Side-chain substitutions in a nanobody against cytidine deaminase

The target is cytidine deaminase from the Terrabacteria group: MTVTKAISDEQIKYMIDLAEQGKDNAYVPYSKYPVGASIMTGDGEYFNGCNVENASFGLTNCAERTAIFKAVSESKKTNIKLLAVIADSENFASPCGACRQVIMEFGQDAQIILANKSKEYRIVSSEDLLPGAFTKNELE

The starting nanobody, numbered sequentially and not by an antibody scheme, is: QVQLVESGGGLVQVGGSLRLSCVVSGSVDNMYLMGWYRQAPGKRREMVADIFKKGSTNYAGSVKGRFTISRDNAKKTSYLQMNNVKPEDTGVYYCRLGSRGRYWGQGTQVTVSS

Backbone model:
Amino acid sequence: MTVTKAISDEQIKYMIDLAEQGKDNAYVPYSKYPVGASIMTGDGEYFNGCNVENASFGLTNCAERTAIFKAVSESKKTNIKLLAVIADSENFASPCGACRQVIMEFGQDAQIILANKSKEYRIVSSEDLLPGAFTKNELE
Amino acid sequence: QVQLVESGGGLVQVGGSLRLSCVVSGSVDNMYLMGWYRQAPGKRREMVADIFKKGSTNYAGSVKGRFTISRDNAKKTSYLQMNNVKPEDTGVYYCRLGSRGRYWGQGTQVTVSS
């Protein structure tokens, strides 16, 4: 069991680039704040997404959820190993609480790449983002 | 026009070896990631191996230790060396280029016979 395989620099940059490609498609007429995300599944498939806003702000879907839902709906992939997020900010992108909860549903052991607009990054675990998250374990 | 052309498929006996090649032609913005996927009859297409421009690799668990992916950046070519093949390796093998364009080859059939 290889618990700690480091993510190569090349894979990190690819994930950020894929997230940025998603960001370019964002639908953000209200906030003007495009966000992109990318994921890699446990079997090596890649997906990306962007935030898609709505005039009813509660219906806005974030980039992370867009990418994850795409993977599930297109290929029944429910195991997320890597996720990257990037926005047009000097601050490192950070998933909102709703997105952190969705990330925990599909990638409890995922590594999360938080990038800024200069493509600087830091890596955290999904558990670091939402310690004590409500999970399917609490329904048992 | 970007084209990916696979070659090297065919019939191989269980335990044998086969080498697949994929040549990229045409003008492409970059070649970050080259990969091999396969599709067995009645199954979804799955990743077999991929390789980044500077040589970092990933393998599906089912082929790790038996298959080796490599690339020649000057020739715009990736290779999949398949050793110790098993019946479950039978399928159509597709080359993929993970660039902004997201390109696929036409596929090459690999059949493992007992």

All structures and changes in binding described here are computed predictions, and none has been measured.

The first trial is R102Y, in the nanobody's CDR3, and predicted affinity is essentially unchanged. The arginine only grazes target Y46, whereas the tyrosine rests against it, as aromatic rings often do. Meanwhile nanobody L33 loses its contact with target Y14, so gain and loss may cancel. The starting design remains the incumbent, the best design so far and the basis for the next trial.

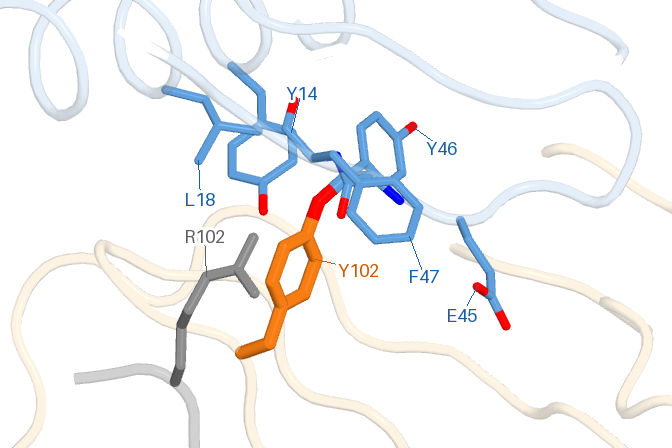
R102Y is shown with target Y14, L18, E45, Y46 and F47, with the old side chain gray, the new one orange and target residues blue. The close-ups each come from a single predicted structure, whose polar contacts are dashed; the text goes by what most predictions agree on, which may be fewer bonds.

With R102N at the same position, predicted affinity rises. The asparagine makes no lasting contact with the target, and the gains appear elsewhere: nanobody R45 forms a salt bridge with target E45, and nanobody R96 settles against target Y46. The benefit therefore seems indirect, perhaps a small adjustment in how the surfaces meet. This variant becomes the incumbent.

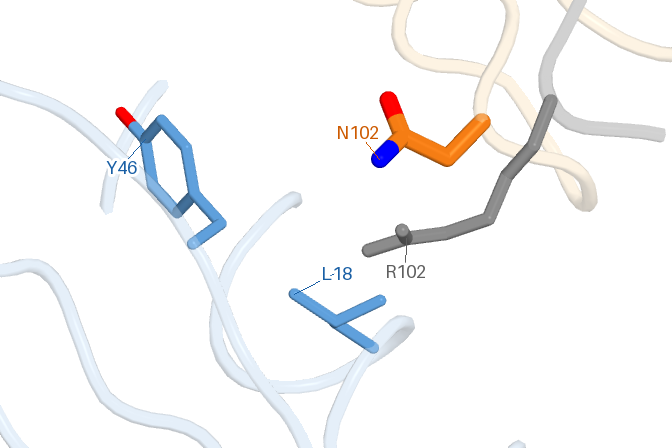
R102N is shown with target L18 and Y46.

Predicted affinity falls with G98H, also in CDR3. The glycine hardly reaches target Y14, while the histidine both lies against that ring and hydrogen-bonds to it. However, nanobody Y37 loses target G44, nanobody R96 loses target Y46, and the backbone hydrogen bond between nanobody M47 and target D43 disappears. The added bulk may lever the neighboring surface away, and G98 is kept.

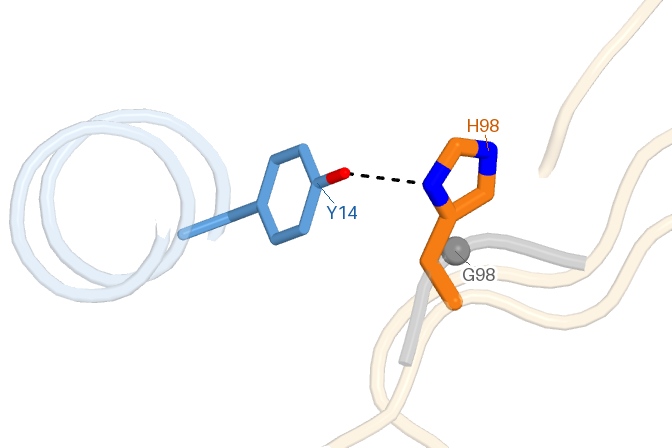
G98H is shown with target Y14.

The next trial, F52Y in CDR2, makes predicted affinity fall sharply. In the incumbent, the phenylalanine lies against E10, Q11 and Y14 on a target helix. With tyrosine, the nanobody can no longer be placed on the target with confidence. The only addition is a hydroxyl, which suggests a close-fitting site with no room or partner for that polar group. Phenylalanine stays.

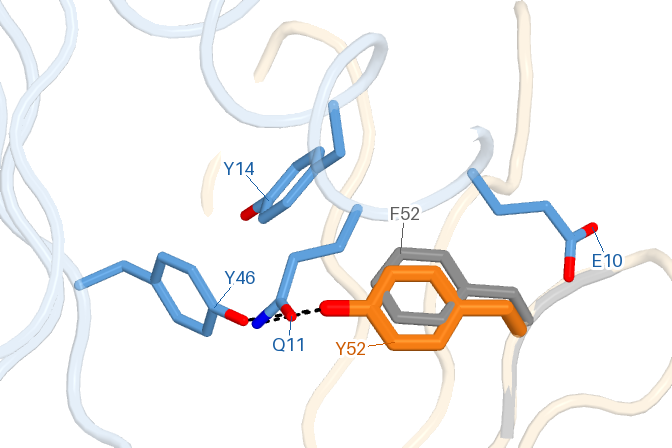
F52Y is shown with target E10, Q11, Y14 and Y46.

S56F, further along CDR2, also lowers predicted affinity. The serine hydrogen-bonds to target E10 through both backbone and side chain, whereas phenylalanine has no hydroxyl and finds no stable contact. The nanobody moves on the target, gaining contacts with target K13, Y14 and E20 but losing others along target D43 to E45. The serine probably helps fix the orientation, and it is retained.

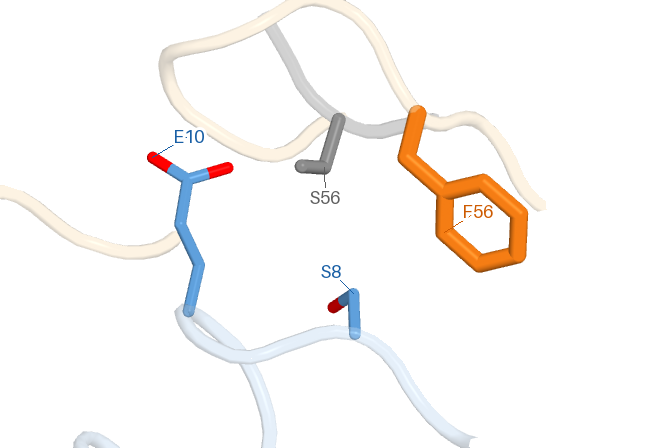
S56F is shown with target S8 and E10.

R100Q, in CDR3, leaves predicted affinity about level. The arginine makes only glancing contact with target Q21, and the glutamine variant forms a hydrogen bond to that residue through its backbone. Exchanging one long polar side chain for another apparently achieves little here, even with the new bond. The incumbent stands.

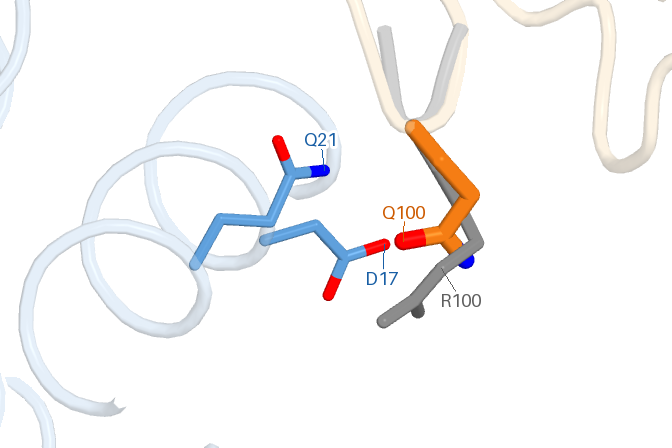
R100Q is shown with target D17 and Q21.

Predicted affinity likewise holds steady with T57R in CDR2. The threonine just brushes target K5, and the arginine has no persistent partner on the target. The position appears to contribute little directly, although it is next to S56. The substitution is not carried forward.

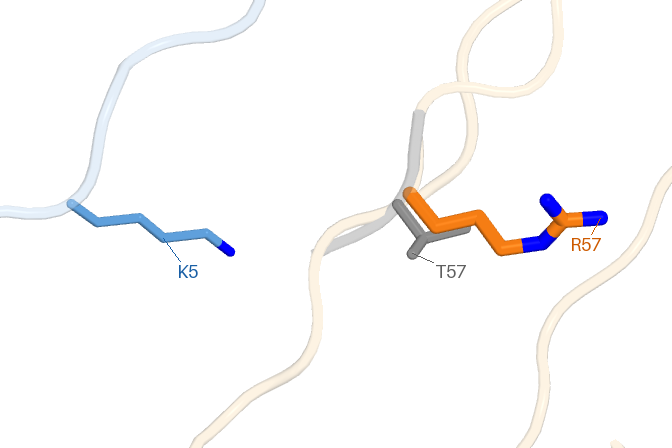
T57R is shown with target K5.

F52R brings a steep fall in predicted affinity. The ring's contacts with target E10, Q11 and Y14 give way to a complex with no reliable arrangement. An arginine might seem a natural partner for the nearby glutamate, but it is flexible and costly to take out of water. As with tyrosine, the inference is that this site prefers the shape and nonpolar surface of phenylalanine, which is kept.

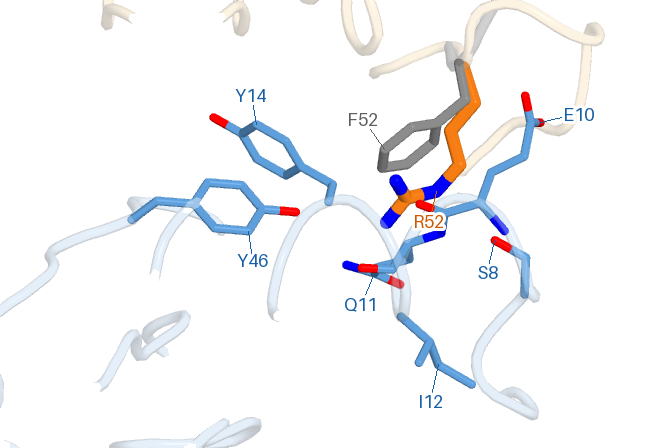
F52R, laid onto the earlier design's pose, is shown with target S8, E10, Q11, I12, Y14 and Y46.

With R100L, predicted affinity rises greatly. Where the arginine merely skimmed target Q21, the leucine nestles against target D17 and L18, and its backbone hydrogen-bonds to Q21. The backbone of neighboring nanobody S99 also gains a hydrogen bond to target Y14. Glutamine at position 100 made a backbone bond to Q21 without benefit, so the likelier source of the gain is burial of a nonpolar side chain beside target L18. This design is the new incumbent.

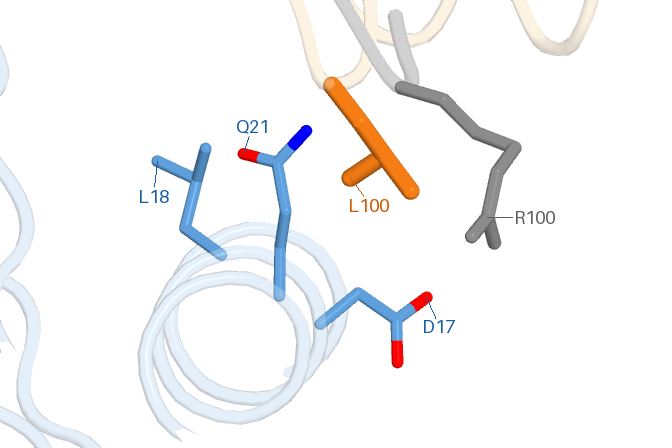
R100L is shown with target D17, L18 and Q21.

The next trial combines L33W + T57G, in CDR1 and CDR2, and predicted affinity falls. The tryptophan touches the same target residues as the leucine, Y14 and Y46, while the glycine gives up the threonine's marginal contact with target K5. Nanobody Y37 loses target G44, and the backbone hydrogen bonds from nanobody M47 to target D43 and from nanobody S56 to target E10 are lost too. Crowding at 33 or a looser backbone at 57 could be responsible. Neither substitution is kept.

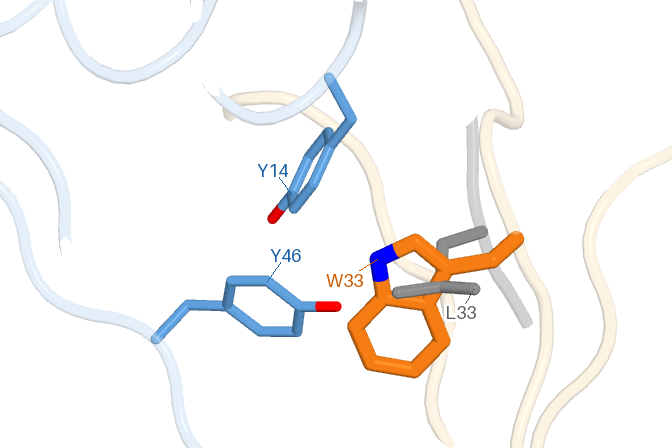
L33W is shown with target Y14 and Y46.

Predicted affinity falls a long way with F52L + G98S. The incumbent's F52 sits against target E10, Q11 and Y14, and its G98 lies at the edge of Y14, but the variant yields no dependable complex to compare. Leucine preserves nonpolar character without the flat ring, and serine adds a side chain where there was none. Both positions have already proved sensitive, so the loss cannot be assigned to either, and both residues are retained.

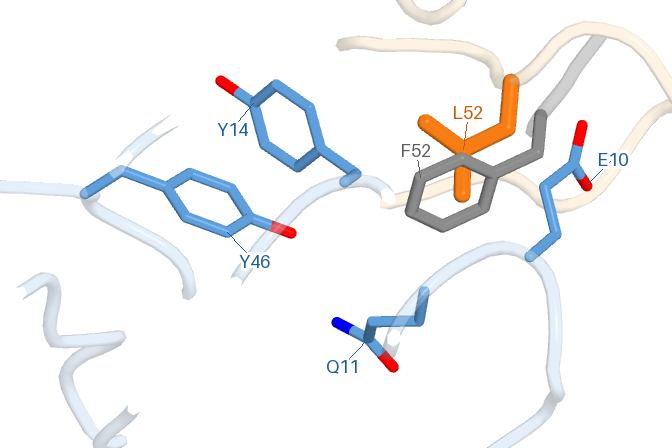
F52L is shown with target E10, Q11, Y14 and Y46.

K53F, in CDR2, makes no appreciable difference to predicted affinity. The lysine's backbone hydrogen bond to target E10 is replaced by only a faint contact from the phenylalanine. Since the bond came from the main chain, and a very different side chain is tolerated, the lysine itself seems to matter little. The incumbent is unchanged.

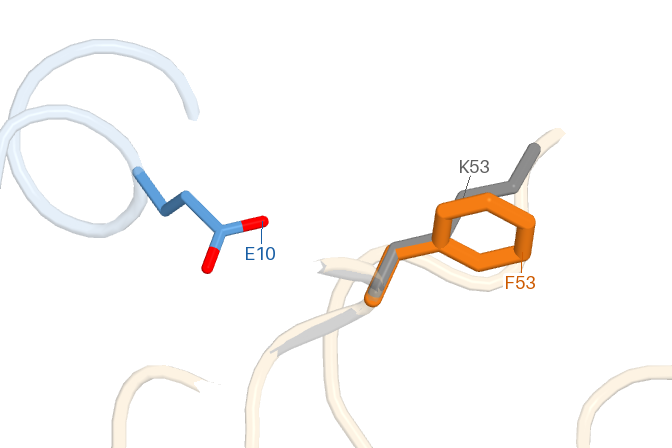
K53F is shown with target E10.

G101K + N102R, in CDR3, raises predicted affinity. The glycine only grazed target Q21, and the lysine has no regular contact. The arginine, unlike the asparagine it replaces, lies against target E45 and forms a salt bridge with it. Nanobody Y32 moves from target D17 to E10, and nanobody Y37 trades its packing against target G44 for a hydrogen bond to the backbone of target D43.

The salt bridge is a plausible contributor, but the two substitutions are not tested separately here. Arginine also fared worse than asparagine at 102 before L100 and K101 were present, so its value seems to depend on its neighbors. The double variant becomes the incumbent.

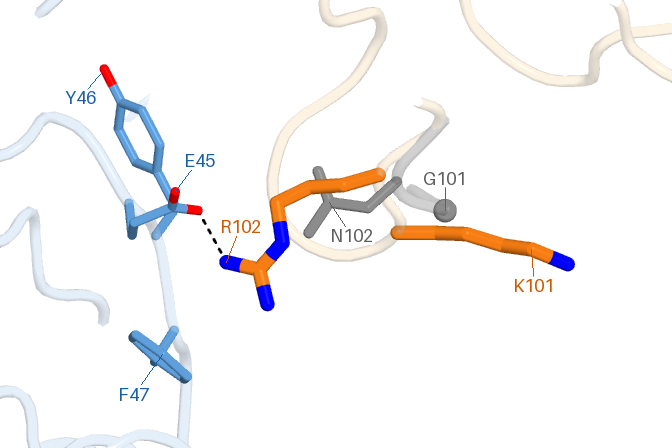
G101K + N102R is shown with target E45, Y46 and F47, with the old binder laid onto the new pose.

The CDR2 charge reversal K54E causes a large fall in predicted affinity. The lysine lies along target E10 and hydrogen-bonds to it through the backbone. Glutamate remains against E10 but lacks that bond and brings two negative charges together. Nanobody Y32 loses E10 as well, and nanobody Y37 loses its bond to target D43. Repulsion is the likely cause, and a new salt bridge from nanobody R102 to target E74 does not make up for it. K54 stays.

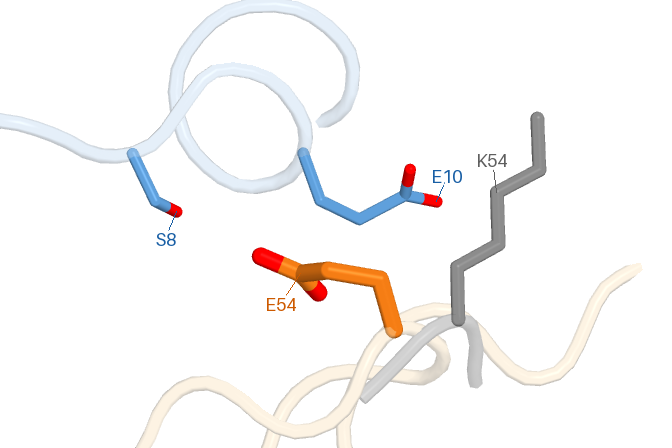
K54E is shown with target S8 and E10.

With Y32N + G55Y, in CDR1 and CDR2, predicted affinity again falls steeply. The incumbent's Y32 hydrogen-bonds to target E10 and covers parts of E10 and Y14, while its G55 only skirts E10. The variant has no well-defined placement. Asparagine may be too small to replace the ring, or tyrosine may distort the CDR2 turn, and the trial cannot separate these explanations. Both substitutions are dropped.

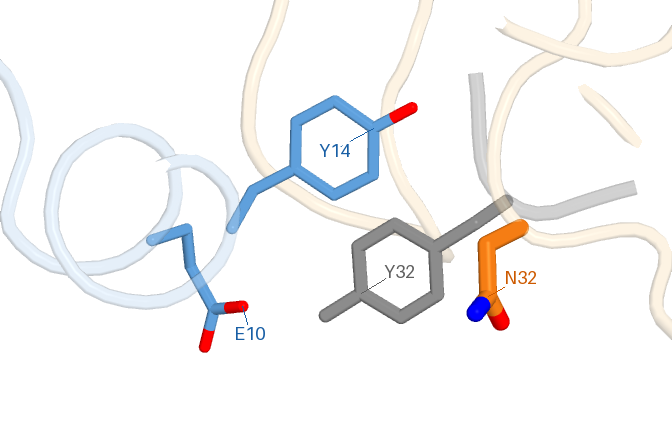
Y32N is shown with target E10 and Y14.

L100M lowers predicted affinity. In the current incumbent, the leucine fits among target L18, Y46, F47 and N48, and methionine reaches the same residues. The contacts alone do not explain the difference, though an unbranched, more flexible chain may fill the site less well. Leucine is retained.

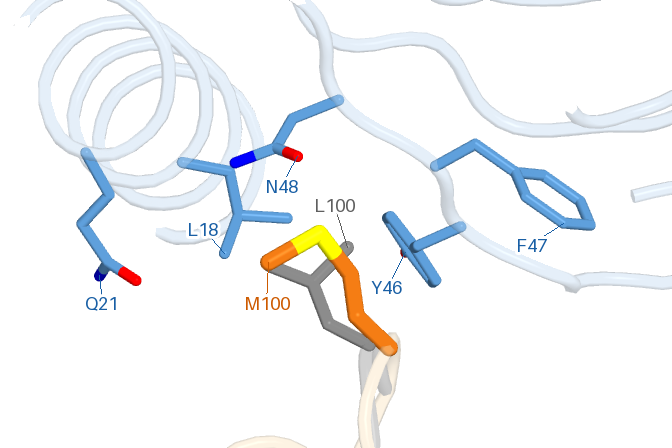
L100M is shown with target L18, Q21, Y46, F47 and N48.

Removing that side chain with L100G makes predicted affinity fall much further. The glycine maintains none of the contacts with target L18, Y46, F47 and N48. The damage also spreads: nanobody Y32, Y37 and N58 lose their hydrogen bonds to target E10, D43 and Q11, respectively, and nanobody R44 comes against the similarly charged target K76. The leucine thus appears to steady the wider interface, and the incumbent stands.

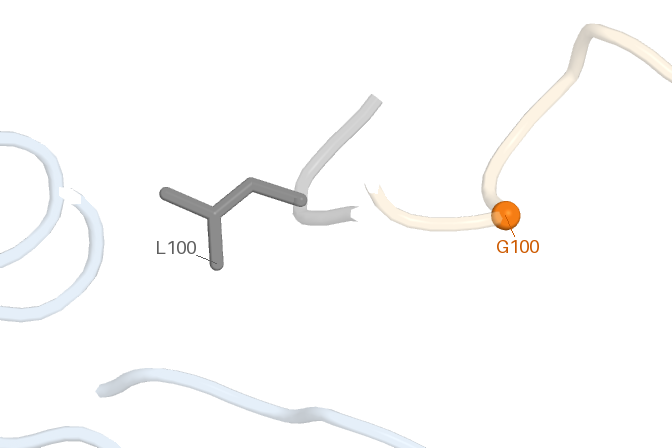
L100G is shown with the old binder laid onto the new pose and no target residue near enough to draw.

L100D also produces a large fall in predicted affinity. The aspartate leaves the leucine's site and makes only slight contact with target Q21, while nanobody Y32 loses target E10 and nanobody Y37 loses its bond to target D43. Aspartate is branched like leucine and not much smaller, but burying its charge in a largely nonpolar site is presumably too costly. L100 is kept.

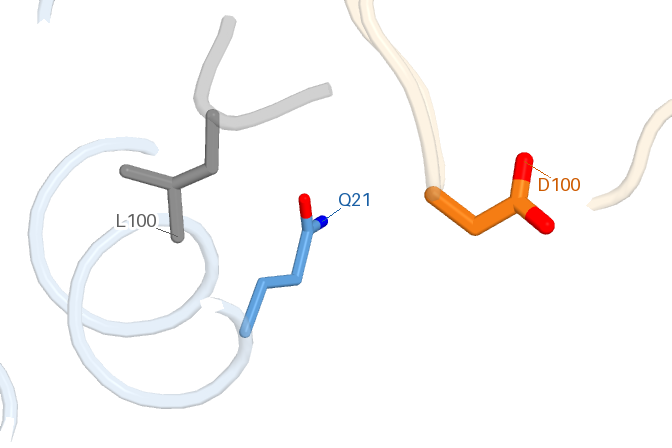
L100D is shown with target Q21, with the old binder laid onto the new pose.

The best design overall is the one reached with G101K + N102R. Because position 102 has returned to arginine, it differs from the start only by R100L + G101K. Its predicted affinity is far higher than that of the starting design, and its interface is modelled with confidence.

Its sequence is: QVQLVESGGGLVQVGGSLRLSCVVSGSVDNMYLMGWYRQAPGKRREMVADIFKKGSTNYAGSVKGRFTISRDNAKKTSYLQMNNVKPEDTGVYYCRLGSLKRYWGQGTQVTVSS

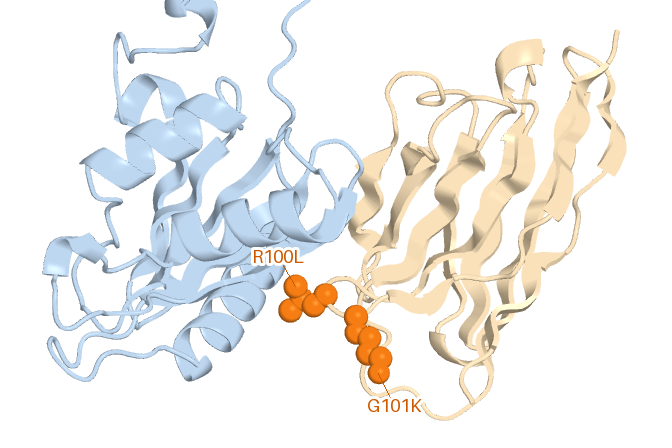
The whole final complex is shown with the target pale blue, the nanobody pale orange and the side chains that differ from the start as orange spheres.

Against this target, the predictions favor two well-fitted nonpolar anchors on the nanobody. One is phenylalanine at 52, against target E10, Q11 and Y14, where neither tyrosine nor arginine serves. The other is leucine at 100, among target L18, Y46, F47 and N48, where methionine does less well and glycine and the polar or charged residues tried do far worse.

Around target E10, the predictions favor hydrogen-bond donors and a compatible charge, supplied by nanobody Y32, K54 and S56. Nanobody L33 and S99 lie against target Y14 and Y46, nanobody N58 bonds to target K5 and Q11, and nanobody Y37 and R96 bond to the target backbone around D43 and G44, although these roles are not tested by single substitutions. Arginine at 102 pairs with target E45 when L100 and K101 are present, while positions 53 and 57 each tolerate a very different side chain.

The predictions argue against negative charge at nanobody positions 54 and 100 and against bulky rings at 56 and 98. They also counsel against valuing a new contact in isolation, since it can come at the expense of others elsewhere in the interface.